# Residue replacements in a minibinder against a recombinase family protein

The target is a recombinase family protein from Eubacteriales.

Target sequence: MEGQKREWIYCAIDAPEDSGNTLKDQRQQLMDYAEQMGFEIAGSASDTGRQPFWERSGFCEFIESAKNGRTDILLLASLHCIGHTAMQLAQFQAMAGSLGIEVYSPMTGAMQFCQ

Starting binder sequence: SEEEEIRREVEEKLKNDPELRELFQELLAEDGELSDEELLEKSVRAAAFWSRVGNIAAFFNIRELAQ

Structure prediction before any mutation:
């Protein structure tokens, strides 16, 4: 369908390893949500560790897809997957706006950032 | 090169704008204040990311984003 939203599933944890299966649980939750919403899955990636999002390899895969016009939506469990400070989240908001990306979470639906 | 130009711009802004330098410390530091060298290197990495996004101005206008 030409008009269907294309979405990228992104999972992340702060730990260096996924010893608690947290990434697996995030991915399943997000896959279920994407099915409910009827999103076309454009891709997926995951990251571990505490590096900022601009240094994460999985997040950069998403960026390349979005730059090329192949992604409309970033789907994640919560903004905690992206950053932990107001300034990091402000940078993320600016990035999403620059690329025309909507951000969704199963808990909130489309996210509304502060103005 | 583009990387050299980005590095030069970051160096100039950190030197000439103490408020921006402090904001970059807040954005980029994890466990305490970064040294001058560490701050420069991390700032260049962030700036390069934003250049690839096509909006390096967003990175340098961080004080407006923090409000």
């Amino acid at each position: 369908m030409e008009g269907q939203k294309r979405e990228w599933i992104y999972c992340a944890i702060d730990a260096p390893e996924d010893s608690g299966n947290t990434l697996k649980d995030q991915r399943q939750q997000l896959m279920d949500y994407a099915e409910q919403m009827g999103f076309e899955i454009a891709g997926s990636a995951s990251d571990t560790g505490r590096q900022p999002f601009w240094e994460r390899s999985g997040f950069c895969e998403f960026i390349e897809s979005a730059k090329n016009g192949r992604t409309d939506i970033l789907l994640l469990a919560s903004l905690h997957c992206i950053g932990h400070t107001a300034m990091q989240l402000a940078q993320f908001q600016a990035m999403a706006g620059s690329l025309g990306i909507e951000v969704y979470s199963p808990m909130t639906g489309a996210m509304q950032f502060c103005q | 090169s583009e990387e050299e130009e980005i590095r030069r711009e970051v160096e100039e802004k950190l030197k000439n704008d103490p408020e921006l330098r402090e904001l970059f410390q807040e954005l980029l530091a994890e466990d305490g204040e970064l040294s001058d060298e560490e701050l420069l290197e991390k700032s260049v990495r962030a700036a390069a990311f934003w250049s690839r996004v096509g909006n390096i101005a967003a990175f340098f206008n961080i004080r407006e984003l923090a409000q």

All structures and binding effects described here are computed, not measured.

## Mutant 1: E26H and E30I

Predicted affinity for this mutant stays about the same. Binder position 26, in helix 2, gives up its contact with target M87. A turn further along, E30 only grazes target R50, whereas isoleucine rests against R50 and Q51. The loss and gain may cancel, and the starting design remains the current lead.

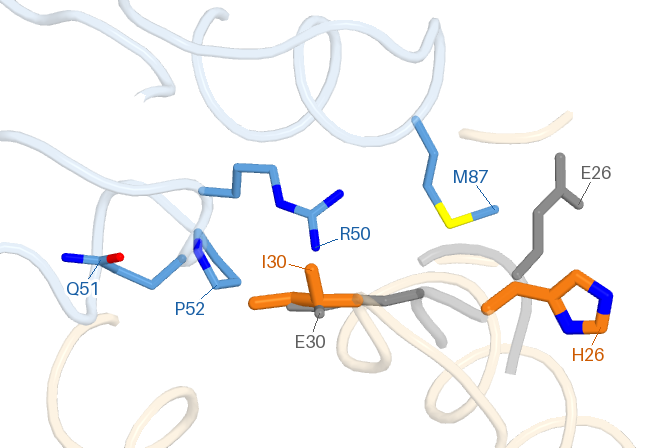
E30I and E26H near target R50, Q51, P52 and M87, with old side chains gray, new ones orange and target residues blue. Dashes in these pictures mark polar contacts in a single prediction; the description keeps to bonds found in a majority of the models.

## Mutant 2: E26R, W50F and V53A

These replacements leave the design an about equally good binder in the prediction. Arginine at 26 touches target M87 as glutamate does. In helix 3, W50 hydrogen-bonds to target Q91 and lies against A94 and M95; phenylalanine cannot make that bond and meets F53, W54 and M95 instead. Shortening binder V53 trades target L99 for M95. None is kept.

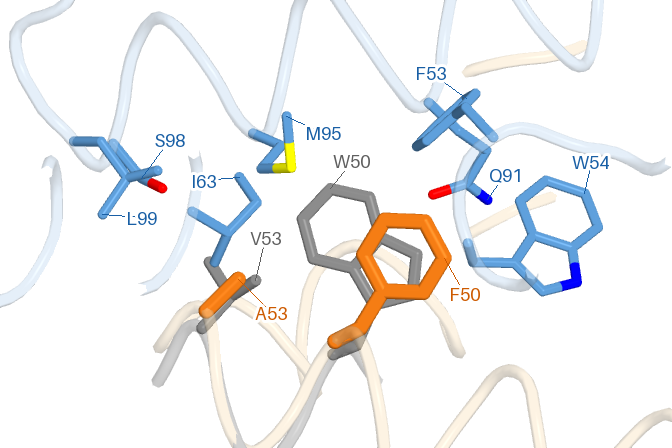
W50F and V53A with target F53, W54, I63, Q91, M95, S98 and L99.

## Mutant 3: D31Y and W50F

The computed effect of this pair on binding is favorable. D31, in helix 2, has no stable partner, but tyrosine reaches target P52 and hydrogen-bonds to E55. F50 gives up tryptophan's hydrogen bond and settles among target F53, W54, Q91 and M95, a largely nonpolar setting suited to its ring. Binder L27 and E30 also gain hydrogen bonds to target Q88.

Since W50F also appears in the neutral mutant 2, the tyrosine is a tempting explanation, but neither replacement is tested alone. Both enter the current lead.

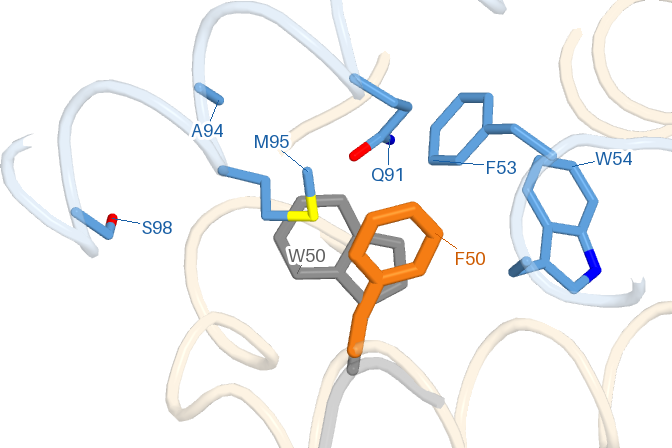
W50F with target F53, W54, Q91, A94, M95 and S98.

## Mutant 4: N55S

For the N55S mutant, the interface is predicted to bind better. At the start of helix 4, asparagine hydrogen-bonds to target S98, while serine sits against A94. The backbone of binder V53 now bonds to S98, and its side chain reaches target I63. The smaller residue probably lets this end of the binder nestle closer. S55 is carried forward.

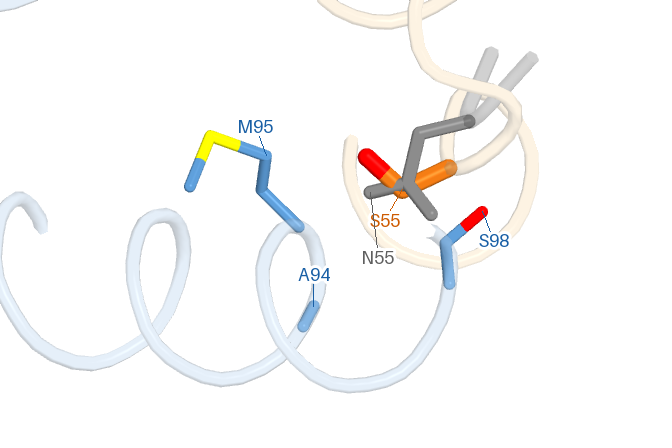
N55S with target A94, M95 and S98.

## Mutant 5: Y31W and R45K

This mutant's affinity is estimated to be close to that of the current lead. Tryptophan at 31 loses tyrosine's contacts with target P52 and E55. In helix 3, lysine at 45 touches E55 without arginine's salt bridge. Binder K42 forms a salt bridge to E55 instead, which may compensate. The current lead is unchanged.

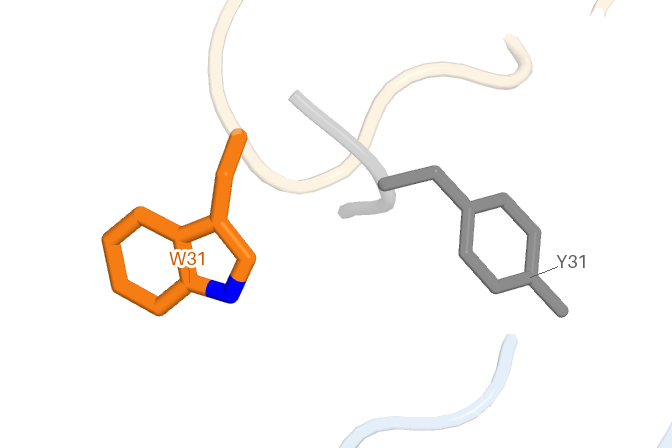
Y31W, with the old binder laid onto the new pose and no target residue close enough to draw.

## Mutant 6: F50L, I62V and A66I

Predicted affinity drops sharply. Leucine at 50 only brushes target Q91, abandoning the ring's contacts with F53, W54 and M95. In helix 4, positions 62 and 66 both stay against target M87. Lost aromatic packing is the likeliest cause, although the other replacements may contribute. The mutant is dropped.

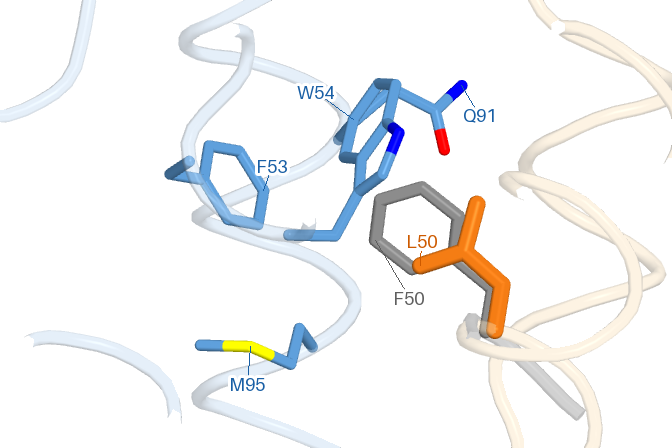
F50L with target F53, W54, Q91 and M95.

## Mutant 7: L28A and V53Y

This pair leaves a much weaker predicted binder. Alanine at 28, in helix 2, no longer reaches target W54. Binder V53 fits among target I63, M95 and L99, whereas tyrosine keeps I63 but turns toward E64 and K67. It gains a hydrogen bond to E64, while the backbone bonds from binder positions 53 and 54 to target S98 vanish.

Alanine at 53 is tolerated in mutant 2, so excess bulk may be the problem there, alongside the uncovering of W54. Neither replacement is kept.

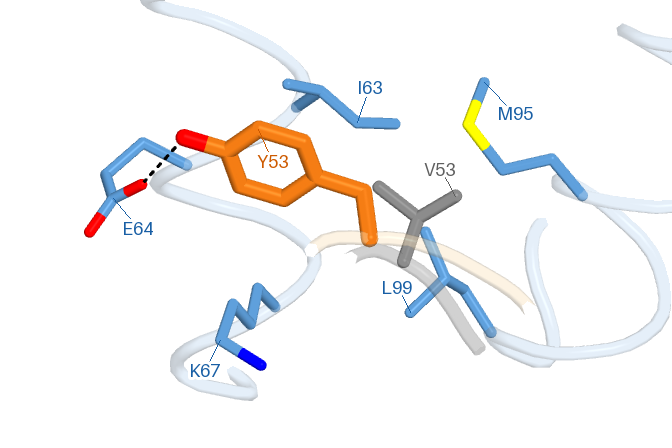
V53Y with target I63, E64, K67, M95 and L99.

## Mutant 8: E30F

The effect of E30F on predicted binding is detrimental. In the current lead, glutamate lies along target loop residues R50, Q51 and P52 and hydrogen-bonds to Q88. Phenylalanine merely touches Q88, and binder L23 and E26 lose target M87. Isoleucine reaches the loop in the neutral mutant 1, so the trouble may be the ring's poor fit more than the missing charge. E30 stays.

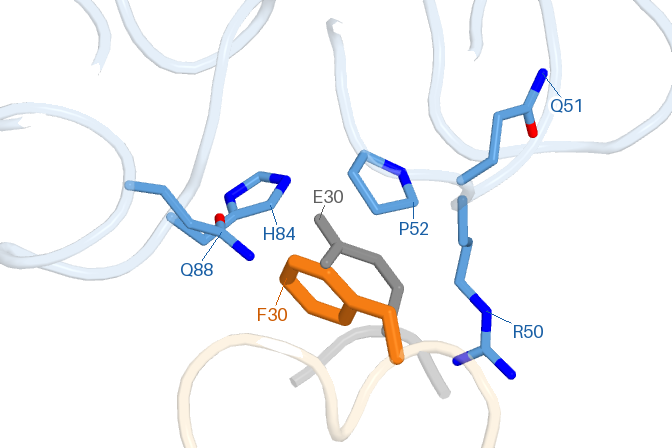
E30F with target R50, Q51, P52, H84 and Q88.

## Mutant 9: S55D

For this mutant, the modelled interface binds far worse. Aspartate only skims target A94 and S98, where serine rests on A94, and distant binder E30 loses the target's R50–P52 loop. With serine also ahead of asparagine, the site seems to prefer a small, neutral residue; a carboxylate would be costly to strip of water here. S55 stays.

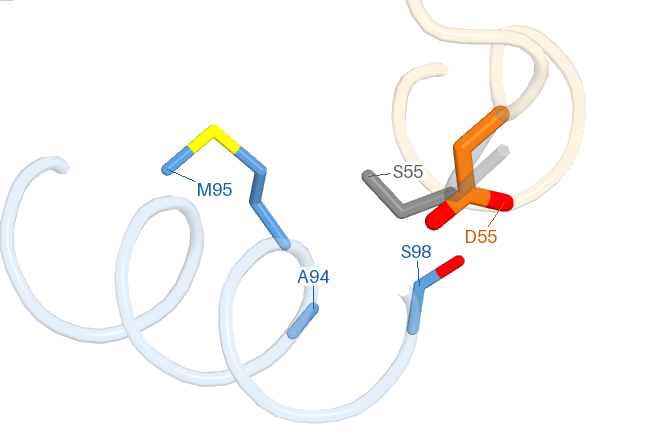
S55D with target A94, M95 and S98.

## Mutant 10: E9Q, F59L and A66L

This mutant's affinity is estimated to be higher than that of the current lead. Position 9, in helix 1, has no lasting target contact with either side chain. In helix 4, L59 preserves phenylalanine's packing and backbone hydrogen bond with target Q91. Leucine at 66 extends alanine's contact with target M87 to A86.

Wider nonpolar coverage is a plausible reason, though the replacements are not separated and binder F50 loses target M95. All three are carried forward.

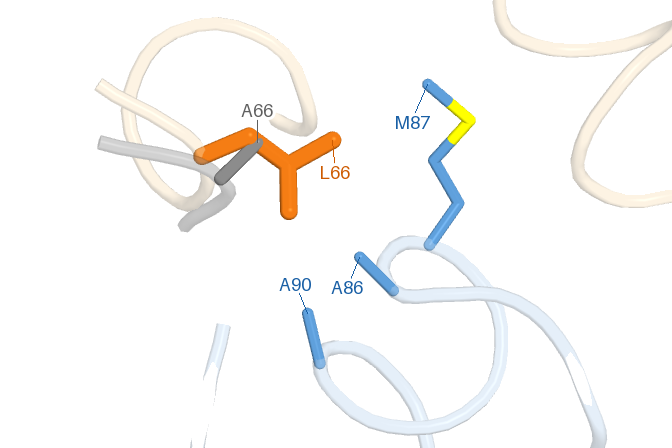
A66L with target A86, M87 and A90.

## Mutant 11: A58H and I62A

Predicted affinity rises substantially. Both replacements are in helix 4. Histidine at 58 keeps the backbone hydrogen bond to target Q91 and adds contact with A94, while alanine at 62 still touches M87. Elsewhere, the backbone of binder E26 bonds to target T85, and binder Y31 and R45 lie against E55.

Adding bulk at one site and removing it a turn later may seat the helix better, though the individual contributions are unknown. This becomes the current lead.

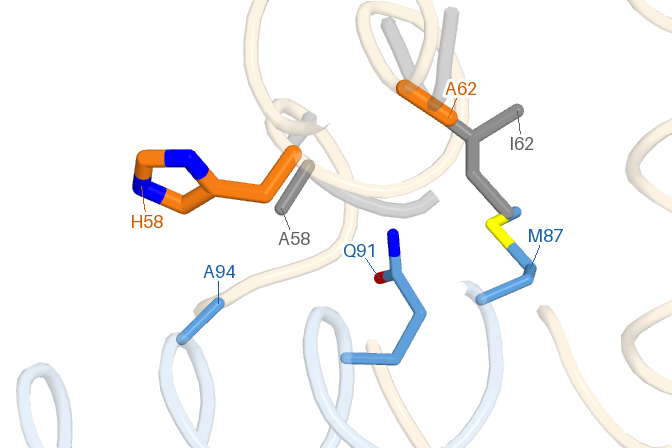
A58H and I62A with target M87, Q91 and A94.

## Mutant 12: A29N and A46L

These replacements leave the binder far weaker in the prediction. Asparagine at 29, in helix 2, turns a glancing contact with target T85 into a firmer one. Leucine at 46, in helix 3, touches target W54 as alanine does, but binder L28 and F50 both lose that tryptophan. The larger residue may wedge them away from it. Both alanines stay.

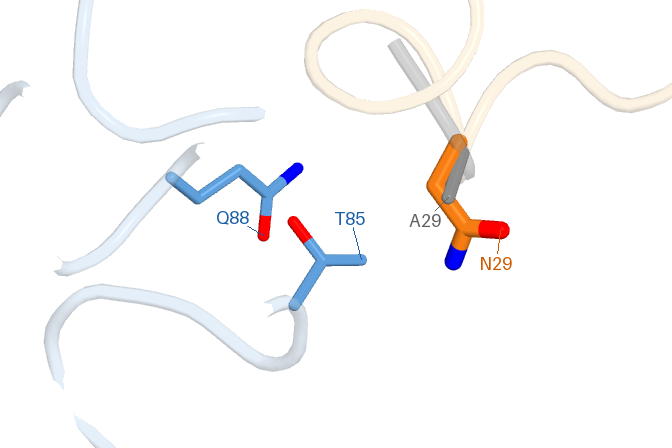
A29N with target T85 and Q88.

## Mutant 13: F49M

The computed effect of F49M on binding is strongly detrimental. In helix 3, methionine touches the same target residues as phenylalanine: W54, I63 and M95. Binder Y31 and R45 lose packing against target E55, and R52 loses its backbone bond to K67. The local contacts do not explain so large a drop, though a rigid ring may fill the site better than a flexible chain. F49 stays.

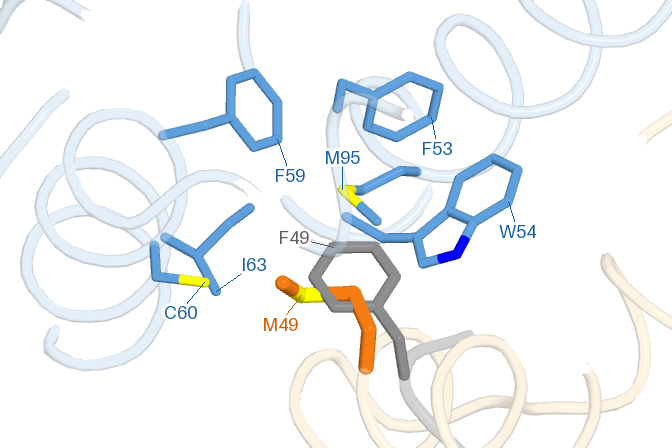
F49M with target F53, W54, F59, C60, I63 and M95.

## Mutant 14: F24M, R45K and L65A

For this mutant, the interface is expected to bind worse. Methionine at 24, in helix 2, loses phenylalanine's contact with target M87. K45 again touches target E55 without a salt bridge, and this time no replacement bridge appears. Alanine at 65, in helix 4, gives up leucine's faint contact with target A90 and Q91. These losses may add up, and the mutant is set aside.

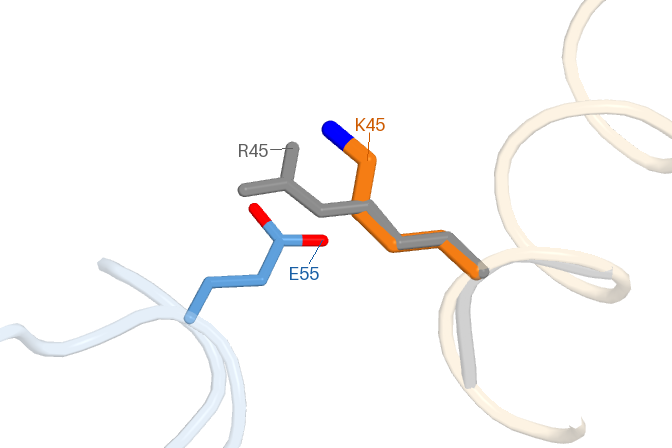
R45K with target E55.

## Mutant 15: L27I

The L27I mutant's affinity is estimated to be far lower than that of the current lead. Leucine, in helix 2, spans target W54, M87, Q88 and Q91, with a backbone bond to Q88. Isoleucine keeps only W54 and M87, and binder E26 and Y31 lose their hydrogen bonds to the target. The two side chains are isomers, so shape is the probable cause: branching next to the backbone may unseat the helix. L27 stays.

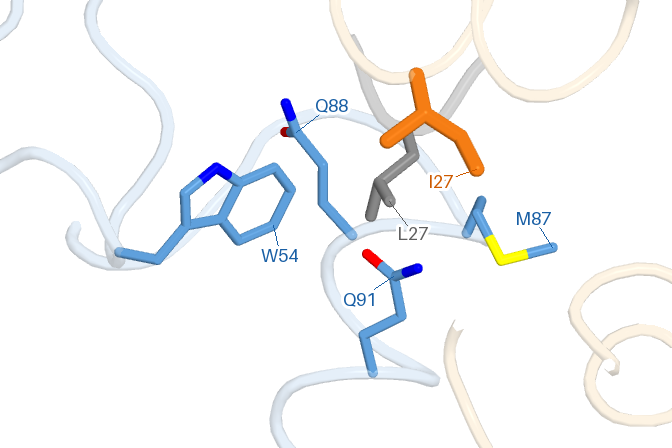
L27I with target W54, M87, Q88 and Q91.

## Mutant 16: F24R, L28D and Y31H

Predicted affinity falls steeply, and the mutant has no reliable docked position, so its contacts cannot be read. In the current lead, these helix 2 residues cover target M87, W54, and P52 with E55, respectively. Placing charges against the nonpolar M87 and W54 is a likely liability. Nothing is carried forward.

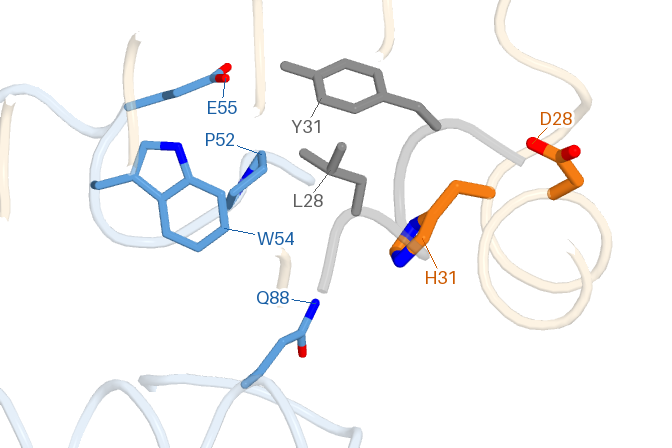
Y31H and L28D, with the mutant laid onto the earlier design's pose, near target P52, W54, E55 and Q88.

## Mutant 17: E26Y and L27T

This pair leaves a much weaker binder in the model. Tyrosine at 26 touches target T85 but loses M87 and the backbone bond to T85. Threonine at 27 retains only contact with Q88, and the hydrogen bonds from binder E30 and Y31 disappear. Position 26 accepts other residues in mutants 1 and 2, while threonine branches like isoleucine, so suspicion falls mainly on L27T. Neither is kept.

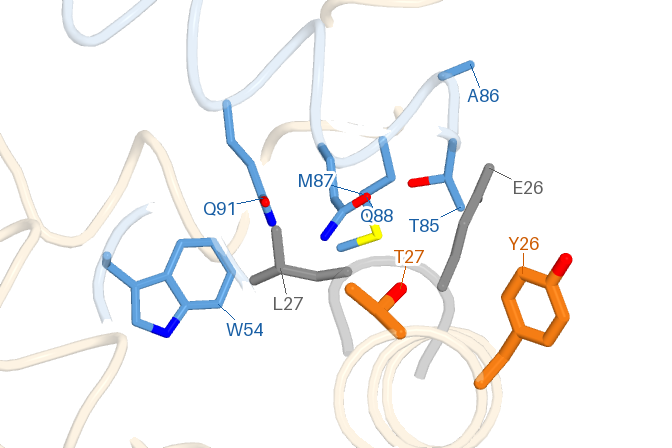
L27T and E26Y with target W54, T85, A86, M87, Q88 and Q91.

## The final design and what the target wants

The best design is mutant 11, which carries E9Q, D31Y, W50F, N55S, A58H, F59L, I62A and A66L. It has a confidently modelled interface and is predicted to bind far better than the starting design.

Final binder sequence: SEEEEIRRQVEEKLKNDPELRELFQELLAEYGELSDEELLEKSVRAAAFFSRVGSIAHLFNARELLQ

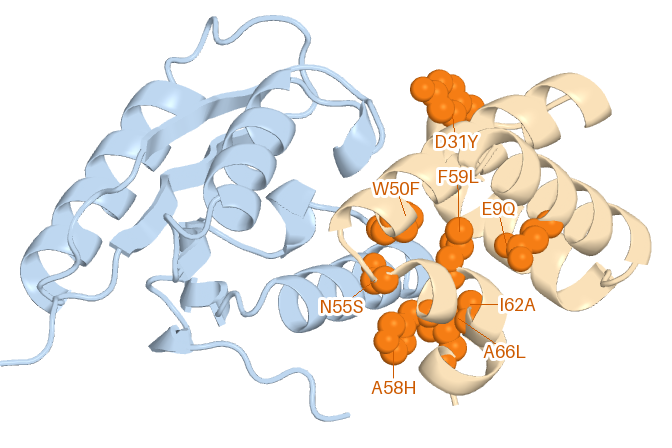
The final complex, with the target pale blue, the binder pale orange and side chains that differ from the start as orange spheres.

The predictions favor closely fitted nonpolar coverage of target W54 and M87. Binder L27 bridges the two and appears to need leucine's shape. Around W54, the favored set is phenylalanine at 49 and 50, leucine at 28 and a small residue at 46. Binder L23, F24, A62 and L66 surround M87.

Near target A94, S98 and L99, the predictions favor compact residues at binder 53 and 55, with H58 and L59 making backbone bonds to Q91. At the polar rim, binder E30 pairs with target Q88, and Y31 and R45 with E55, although that last pair seems replaceable.

The clearest things to avoid are isoleucine at 27, methionine at 49, aspartate at 55 and phenylalanine at 30, each of which lowers predicted affinity alone. Combined replacements also caution against bulk at 46 or 53, losing the ring at 50, and charges at 24 or 28.